Mutating a nanobody against the phosphatase SixA

The target is SixA, a bacterial phosphohistidine phosphatase. The site is a patch of its surface formed by helices and their adjoining loops.

Target sequence: MTRRLYLLRHAKSSRDDPQLDDHERPLAPRGRKAARATARWIEEHGVRPDLVLCSSAARARATLDRVLPALGGPRVRVEPGLYHASANDLLERVRALPDEAAAVMLIGHNPGLQELARLLAPPGPATFPTGALATLETGVACWSALAAGGATLTALVLPRALRPD

Starting nanobody: QVQLQESGGGLVQAGGSLRLSCAASGSSGRIDFGGWYRQAPGKQREFVAISLTKYTYYAGSVKGRFTISRDNAKNTVYLQMNSLEPEDTAVYYCNVLIGFKDYWGQGTQVTVSA

Predicted starting complex, target first:
Amino acid sequence: MTRRLYLLRHAKSSRDDPQLDDHERPLAPRGRKAARATARWIEEHGVRPDLVLCSSAARARATLDRVLPALGGPRVRVEPGLYHASANDLLERVRALPDEAAAVMLIGHNPGLQELARLLAPPGPATFPTGALATLETGVACWSALAAGGATLTALVLPRALRPD
Amino acid sequence: QVQLQESGGGLVQAGGSLRLSCAASGSSGRIDFGGWYRQAPGKQREFVAISLTKYTYYAGSVKGRFTISRDNAKNTVYLQMNSLEPEDTAVYYCNVLIGFKDYWGQGTQVTVSA
């Protein structure tokens, strides 16, 4: 049985309103454009998670809104615990995933997402910019068996690379 | 531009210890992440240890025996290897992330005799 973990870093956010708390920062125009490009890639390559866990941050939820139509109808949970979660927090959350969800997407933040990818599939991605999507595959029988080195990085999608002329 | 200098390998009897070092030099900045990998004859390269921002992680076969550490002032990554077993015999490769690039050392031989 192959389990898949998709890691999506929220798209580029705006700092135009300095009075907004970080949690409430919206996407920038470039971020909205990059999220749409990621959504096209998702649709074209059949990325179909059973479950999406999304950070409560405005920029993460806005990224979710833009990719969700391409994801094929997953269950969605918005979880405050993913907001700036550490790699260890994320690993423990992944190890607690329901086993009937064989494909799961996390939408969150760096450094936690990049570090999670590097610990699960070392050496992992050298760069993980806003809007990047990583696909990790693992053969564990249950999510609680997933440990460091237990996955393979099978795809890394960088938004800049998605814009052919 | 970035150069890695690995040292500390060699021949040791089972139960012994070695300390590998990997020093980064060149025009670039700080080591963001460090790691050690190894390749035994006829086998695929495997992860041994990694050092991320706050946390370290180890392959199951070395956990409790090996310790990765970093000295940021010296831009150096270390691997302390204790309770060595013949199965630890391999070429060990240092990996460092600097900026947005992973760099690899040339490899250092570790040989553990029974």

All structures and binding outcomes here are computed, and none is measured. Numbering is sequential along each chain and follows no antibody scheme. Each trial mutates the current lead, the best nanobody so far.

The first trial changes Phe33 to Ser in CDR1, removing a ring that rests against the target's Glu115 and Arg118. Is this version a better binder than the start? No, it is predicted to be far poorer. No reliable bound arrangement emerges, which suggests that this particular sequence depends on the ring's packing.

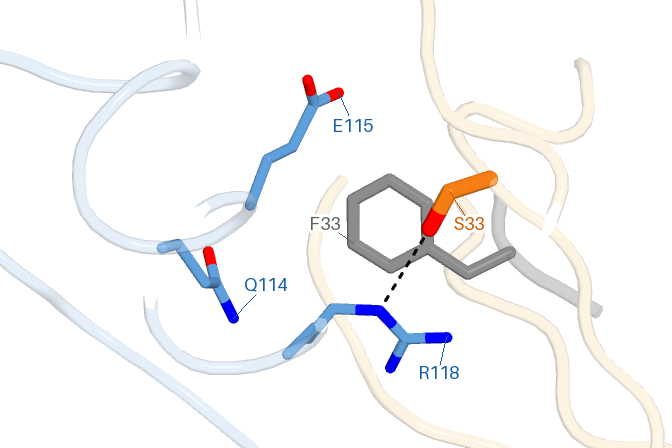
Phe33 to Ser near target Gln114, Glu115 and Arg118, with the old side chain gray, the new one orange and target residues blue. Throughout, dashed lines are the polar contacts of just the one model drawn; some don't hold up in repeat predictions, and the text doesn't count them.

Next come Tyr55 to Asp and Tyr57 to Phe in CDR2, with Gly99 to Asn in CDR3. Tyr55 touches target Asn88, Tyr57 hydrogen-bonds to it and meets target Leu119 and Ala148, and Gly99 has no lasting contact. Does binding get worse or better? Better, the prediction says, and this becomes the current lead. Phe57 lies against target Asn88, Leu91 and Leu119, Asp55 grazes Ser86 and Asn88, and Asn99 stays unengaged. Binder Phe47 loses target Gly149, and binder Ile50 loses Leu119. Phenylalanine may suit the nonpolar leucines, but no single mutation can take the credit.

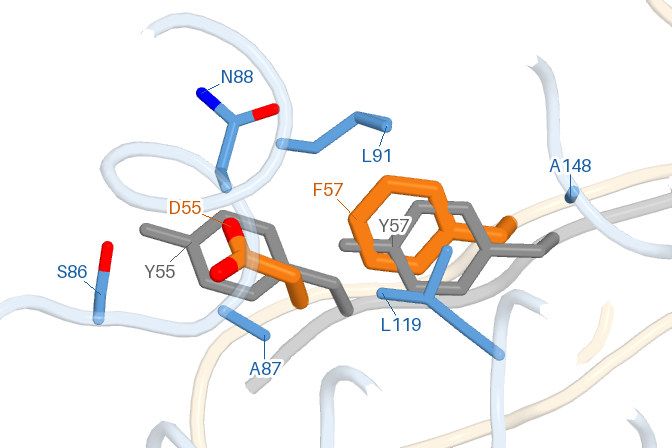
Tyr57 to Phe and Tyr55 to Asp, near target Asn88, Leu91 and Leu119.

Asp102 in CDR3 forms a salt bridge with target Arg118. Is there any binding benefit from Asp102 to Leu? None; it is a large predicted liability. The complex becomes uncertain, plausibly because leucine cannot balance the arginine's charge.

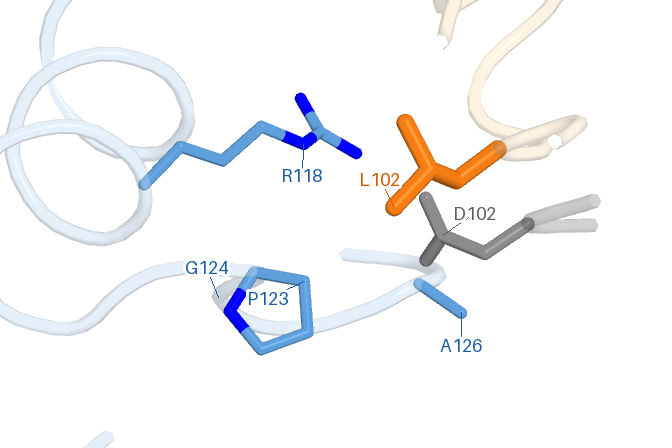
Asp102 to Leu, near target Arg118, Pro123, Gly124 and Ala126.

Phe100 in CDR3 only brushes target Ala126 and Thr127. True or false: with Phe100 to Asn, the nanobody binds less tightly? False; it is predicted to bind more tightly, and the mutation is kept. Asn100 just reaches Ala126, so contacts do not explain the gain, though a polar residue may suit a position so little buried by the target.

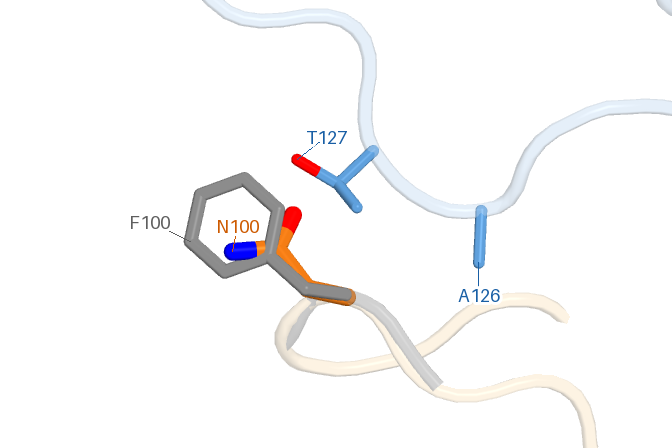
Phe100 to Asn, beside target Ala126 and Thr127.

Phe33 to Ser is now tried in the current lead, where the ring still meets target Glu115 and Arg118. Does it make a better binder? Yes, it is predicted to, and it is carried forward. Ser33 hydrogen-bonds to Arg118, while binder Asp55 settles against target Asn88 and bonds to its backbone. The same mutation was very costly at the start, so its effect depends on the intervening changes, which perhaps steady the interface without the ring.

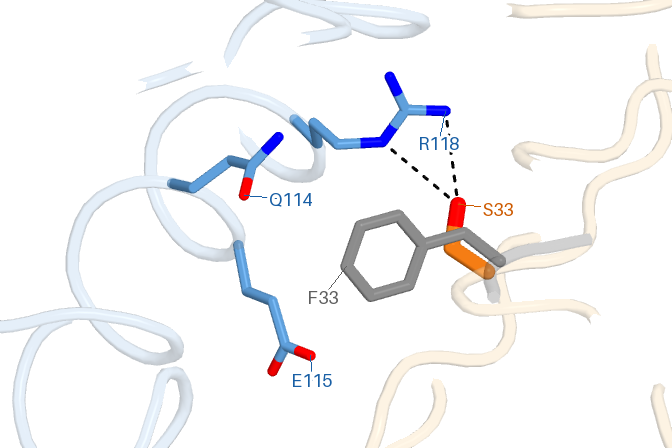
Phe33 to Ser, beside target Gln114, Glu115 and Arg118.

One trial combines Phe57 to Tyr, Leu97 to Ala and Asn100 to Gly. On the target, Phe57 covers Asn88, Leu91, Leu119 and Ala148, CDR3's Leu97 meets Arg118 and Ala126, and Asn100 touches Thr127. Is binding worse or better? Far worse, by prediction, with no dependable placement of the nanobody. Lost leucine packing is one possible cause, but the three effects cannot be separated.

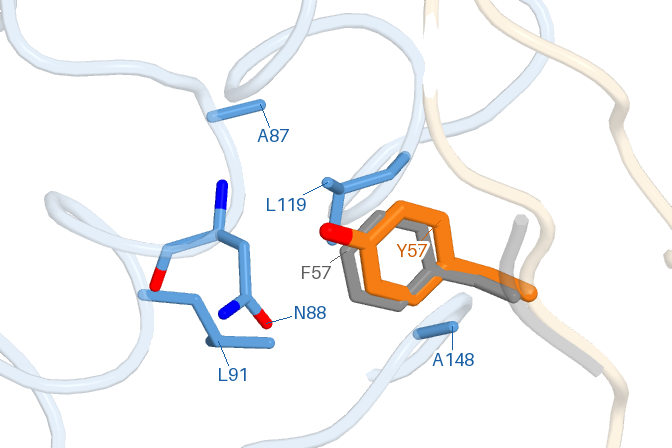
Phe57 to Tyr, among target Asn88, Leu91, Leu119 and Ala148.

Binder Ser33 and Asp102 both engage target Arg118, while Asn100 touches target Thr127. Is anything gained from Ser33 to Ile, Asn100 to Arg and Asp102 to Asn together? No, predicted binding suffers greatly. Ile33 leans on target Glu115, Arg100 keeps Thr127, and Asn102 hydrogen-bonds to Arg118 and the backbone of target Gly124. Binder Tyr37, Phe47 and Ile50 lose target Pro123, Pro122 and Arg118, respectively. Giving up the salt bridge and the serine's bond while adding positive charge probably suits this arginine poorly.

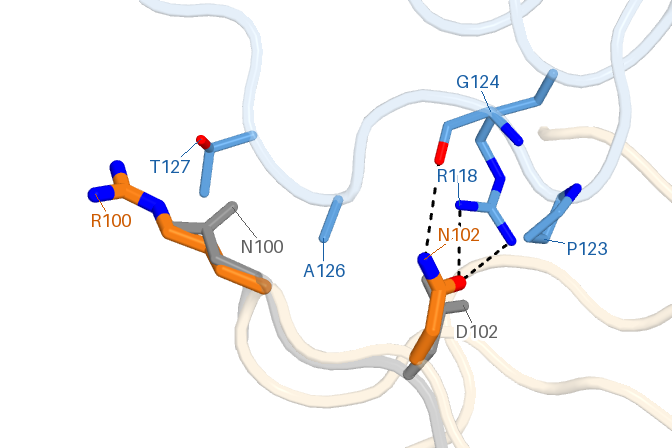
Asp102 to Asn and Asn100 to Arg, near target Arg118, Gly124 and Thr127.

Asn95 in CDR3 lightly touches target Arg118 and Pro123. True or false: Asn95 to Arg weakens binding? True, and the predicted loss is large. Arg95 lies against Pro123 and hydrogen-bonds to its backbone, but sits close to Arg118. Binder Tyr37, Ile50 and Leu52 lose target Pro123, Arg118 and Leu119, respectively. Repulsion between the arginines likely outweighs the new bond.

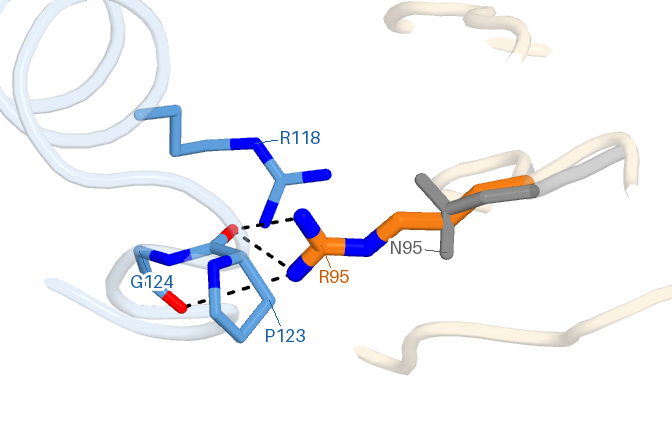
Asn95 to Arg, beside target Arg118, Pro123 and Gly124.

Ile50 in CDR2 rests against target Arg118. Does Ile50 to Val improve on the current lead? No, it is modelled as a poorer binder. Val50 only skims target Leu119, and binder Asp55 loses its packing and backbone bond with target Asn88. One carbon smaller, valine seems too short to support the arginine.

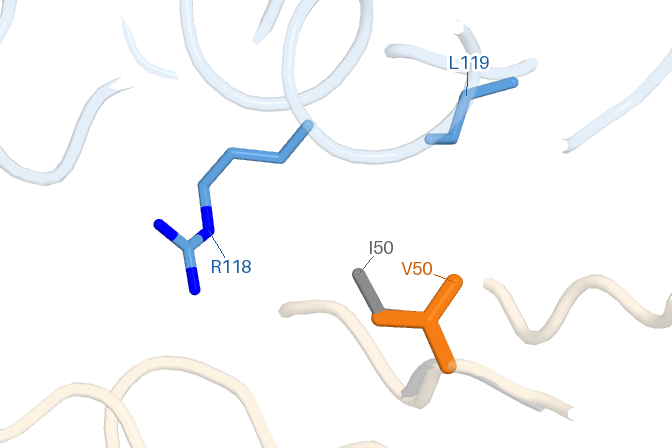
Ile50 to Val, beside target Arg118 and Leu119.

Leu52 in CDR2 contacts target Glu115 and Leu119, Asn95 grazes target Arg118 and Pro123, and Asp102 pairs with Arg118. Which way does binding go with Leu52 to Ile, Asn95 to Ser and Asp102 to Glu? It is expected to get far worse, and no trustworthy complex results. Each mutation preserves general chemistry, so shape or reach may matter at one or more of these positions.

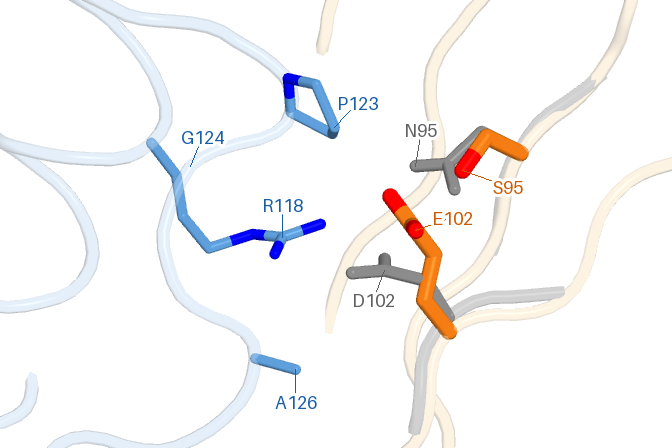
Asp102 to Glu and Asn95 to Ser, overlaid on the earlier design's pose near target Arg118 and Pro123.

Binder Phe57 spans target Asn88, Leu91, Leu119 and Ala148. Does Phe57 to Ala bring any benefit? No benefit and no harm are predicted, so Phe57 stays. Ala57 retains only Leu119. Binder Asp55 gains hydrogen bonds to Asn88 and the backbone of target Ala87, although it nears the like charge of target Glu115. Those bonds may offset the missing ring.

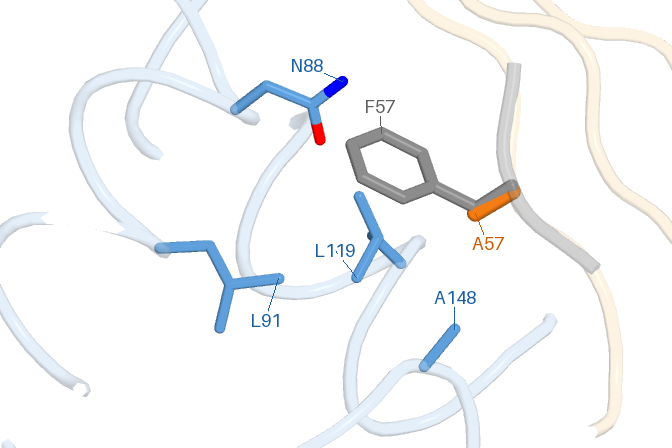
Phe57 to Ala, among target Asn88, Leu91, Leu119 and Ala148.

Ile50 to Trp enlarges a side chain that lies against target Arg118. True or false: this variant binds less tightly? True, far less tightly in the prediction. Its position on the target is unresolved, possibly because the bulky indole cannot fit where isoleucine does.

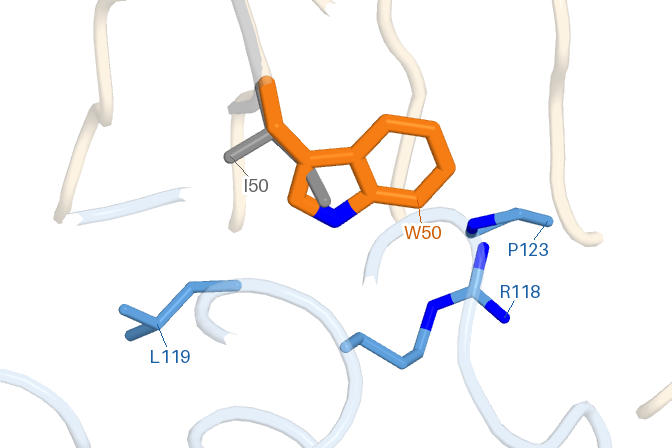
Ile50 to Trp, overlaid on the earlier design's pose near target Arg118, Leu119 and Pro123.

Lys54 in CDR2 makes glancing contact with target Ser86. Is the Lys54 to Ser version a better binder? No, the two are predicted to be on par, and Lys54 stays. Ser54 has no persistent contact, and binder Asp55 loses its bond to the backbone of target Asn88, so neither that bond nor the lysine appears essential.

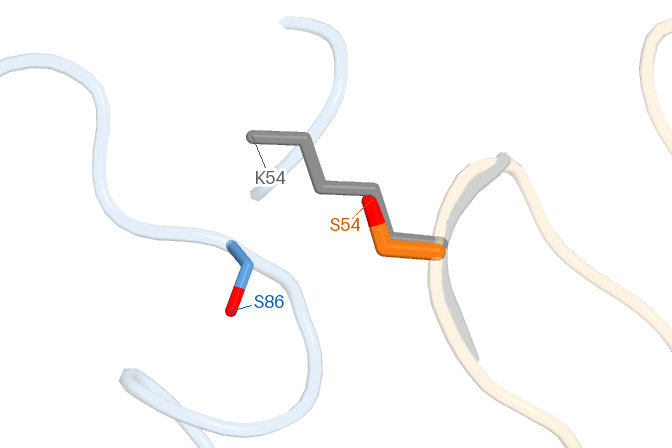
Lys54 to Ser, beside target Ser86.

Another trial joins Asp55 to Asn, Phe57 to Tyr and Leu97 to Ala. On the target, Asp55 bonds to the Asn88 backbone, Phe57 covers the patch around Leu91 and Leu119, and Leu97 meets Arg118 and Ala126. Does binding get worse or better? Much worse, as computed, with no convincing bound structure. Both variants containing Tyr57 with Ala97 fare badly, which casts suspicion on those mutations without isolating either.

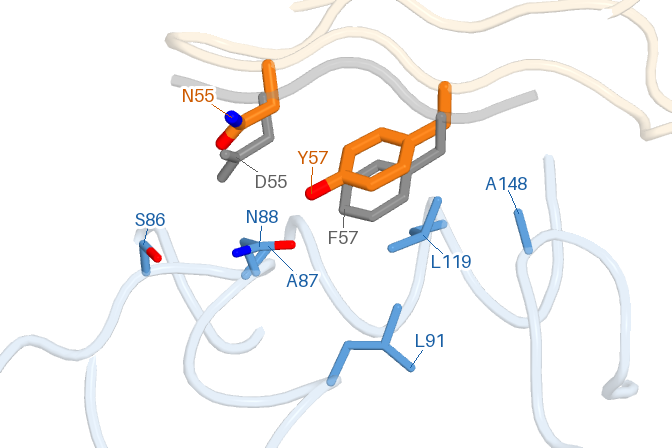
Phe57 to Tyr and Asp55 to Asn, near target Asn88, Leu91 and Leu119.

Binder Ser33 bonds to target Arg118, Ile50 rests against it, and Phe57 covers the target's leucine patch. Is there a benefit from Ser33 to Gly, Ile50 to Arg and Phe57 to Trp? None; the set is a severe predicted liability and leaves the binding geometry uncertain. A lost hydroxyl, positive charge beside Arg118 and extra bulk could each contribute.

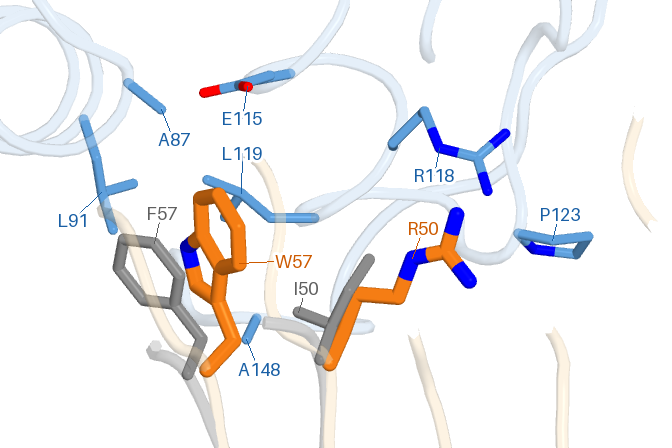
Phe57 to Trp and Ile50 to Arg, overlaid on the earlier design's pose near target Leu91, Arg118 and Leu119.

Tyr58 in CDR2 scarcely reaches target Ala148. True or false: Tyr58 to Arg loosens binding? False; predicted binding is roughly equal, and Tyr58 stays. Arg58 likewise just brushes Ala148, while binder Asp55 loses its bond to the backbone of target Asn88. The position is probably too peripheral to matter much.

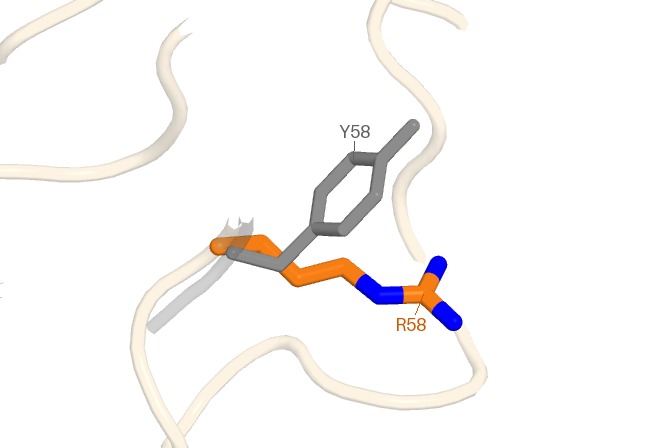
Tyr58 to Arg, with no target residue near enough to draw.

The best design overall comes from the fifth trial and is predicted to bind far better than the start, with a confidently modelled interface. It carries Phe33 to Ser, Tyr55 to Asp, Tyr57 to Phe, Gly99 to Asn and Phe100 to Asn.

Final nanobody: QVQLQESGGGLVQAGGSLRLSCAASGSSGRIDSGGWYRQAPGKQREFVAISLTKDTFYAGSVKGRFTISRDNAKNTVYLQMNSLEPEDTAVYYCNVLINNKDYWGQGTQVTVSA

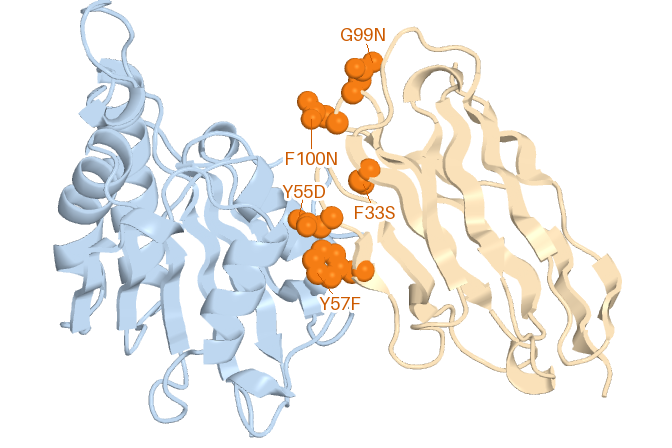
The final complex, with the target pale blue, the binder pale orange and side chains that differ from the start as orange spheres.

The predictions favor a binder built around target Arg118, with aspartate at 102 for a salt bridge, isoleucine at 50 and leucine at 97 for packing, and serine at 33 for a hydrogen bond, provided the other retained mutations accompany it. Around this core, binder Leu52 meets target Glu115 and Leu119, and binder Thr53 hydrogen-bonds to Glu115. The framework aromatics Tyr37, Phe47 and Trp104 cover target Pro122 and Pro123, though no trial mutates them.

Toward the edges, the predictions favor asparagine over phenylalanine at binder position 100, and accept aspartate at 55 facing target Asn88, phenylalanine or alanine at 57, and the substitutions tried at 54 and 58. They disfavor placing positive charge beside target Arg118, removing the acid at binder position 102, and making position 50 either smaller or much bulkier.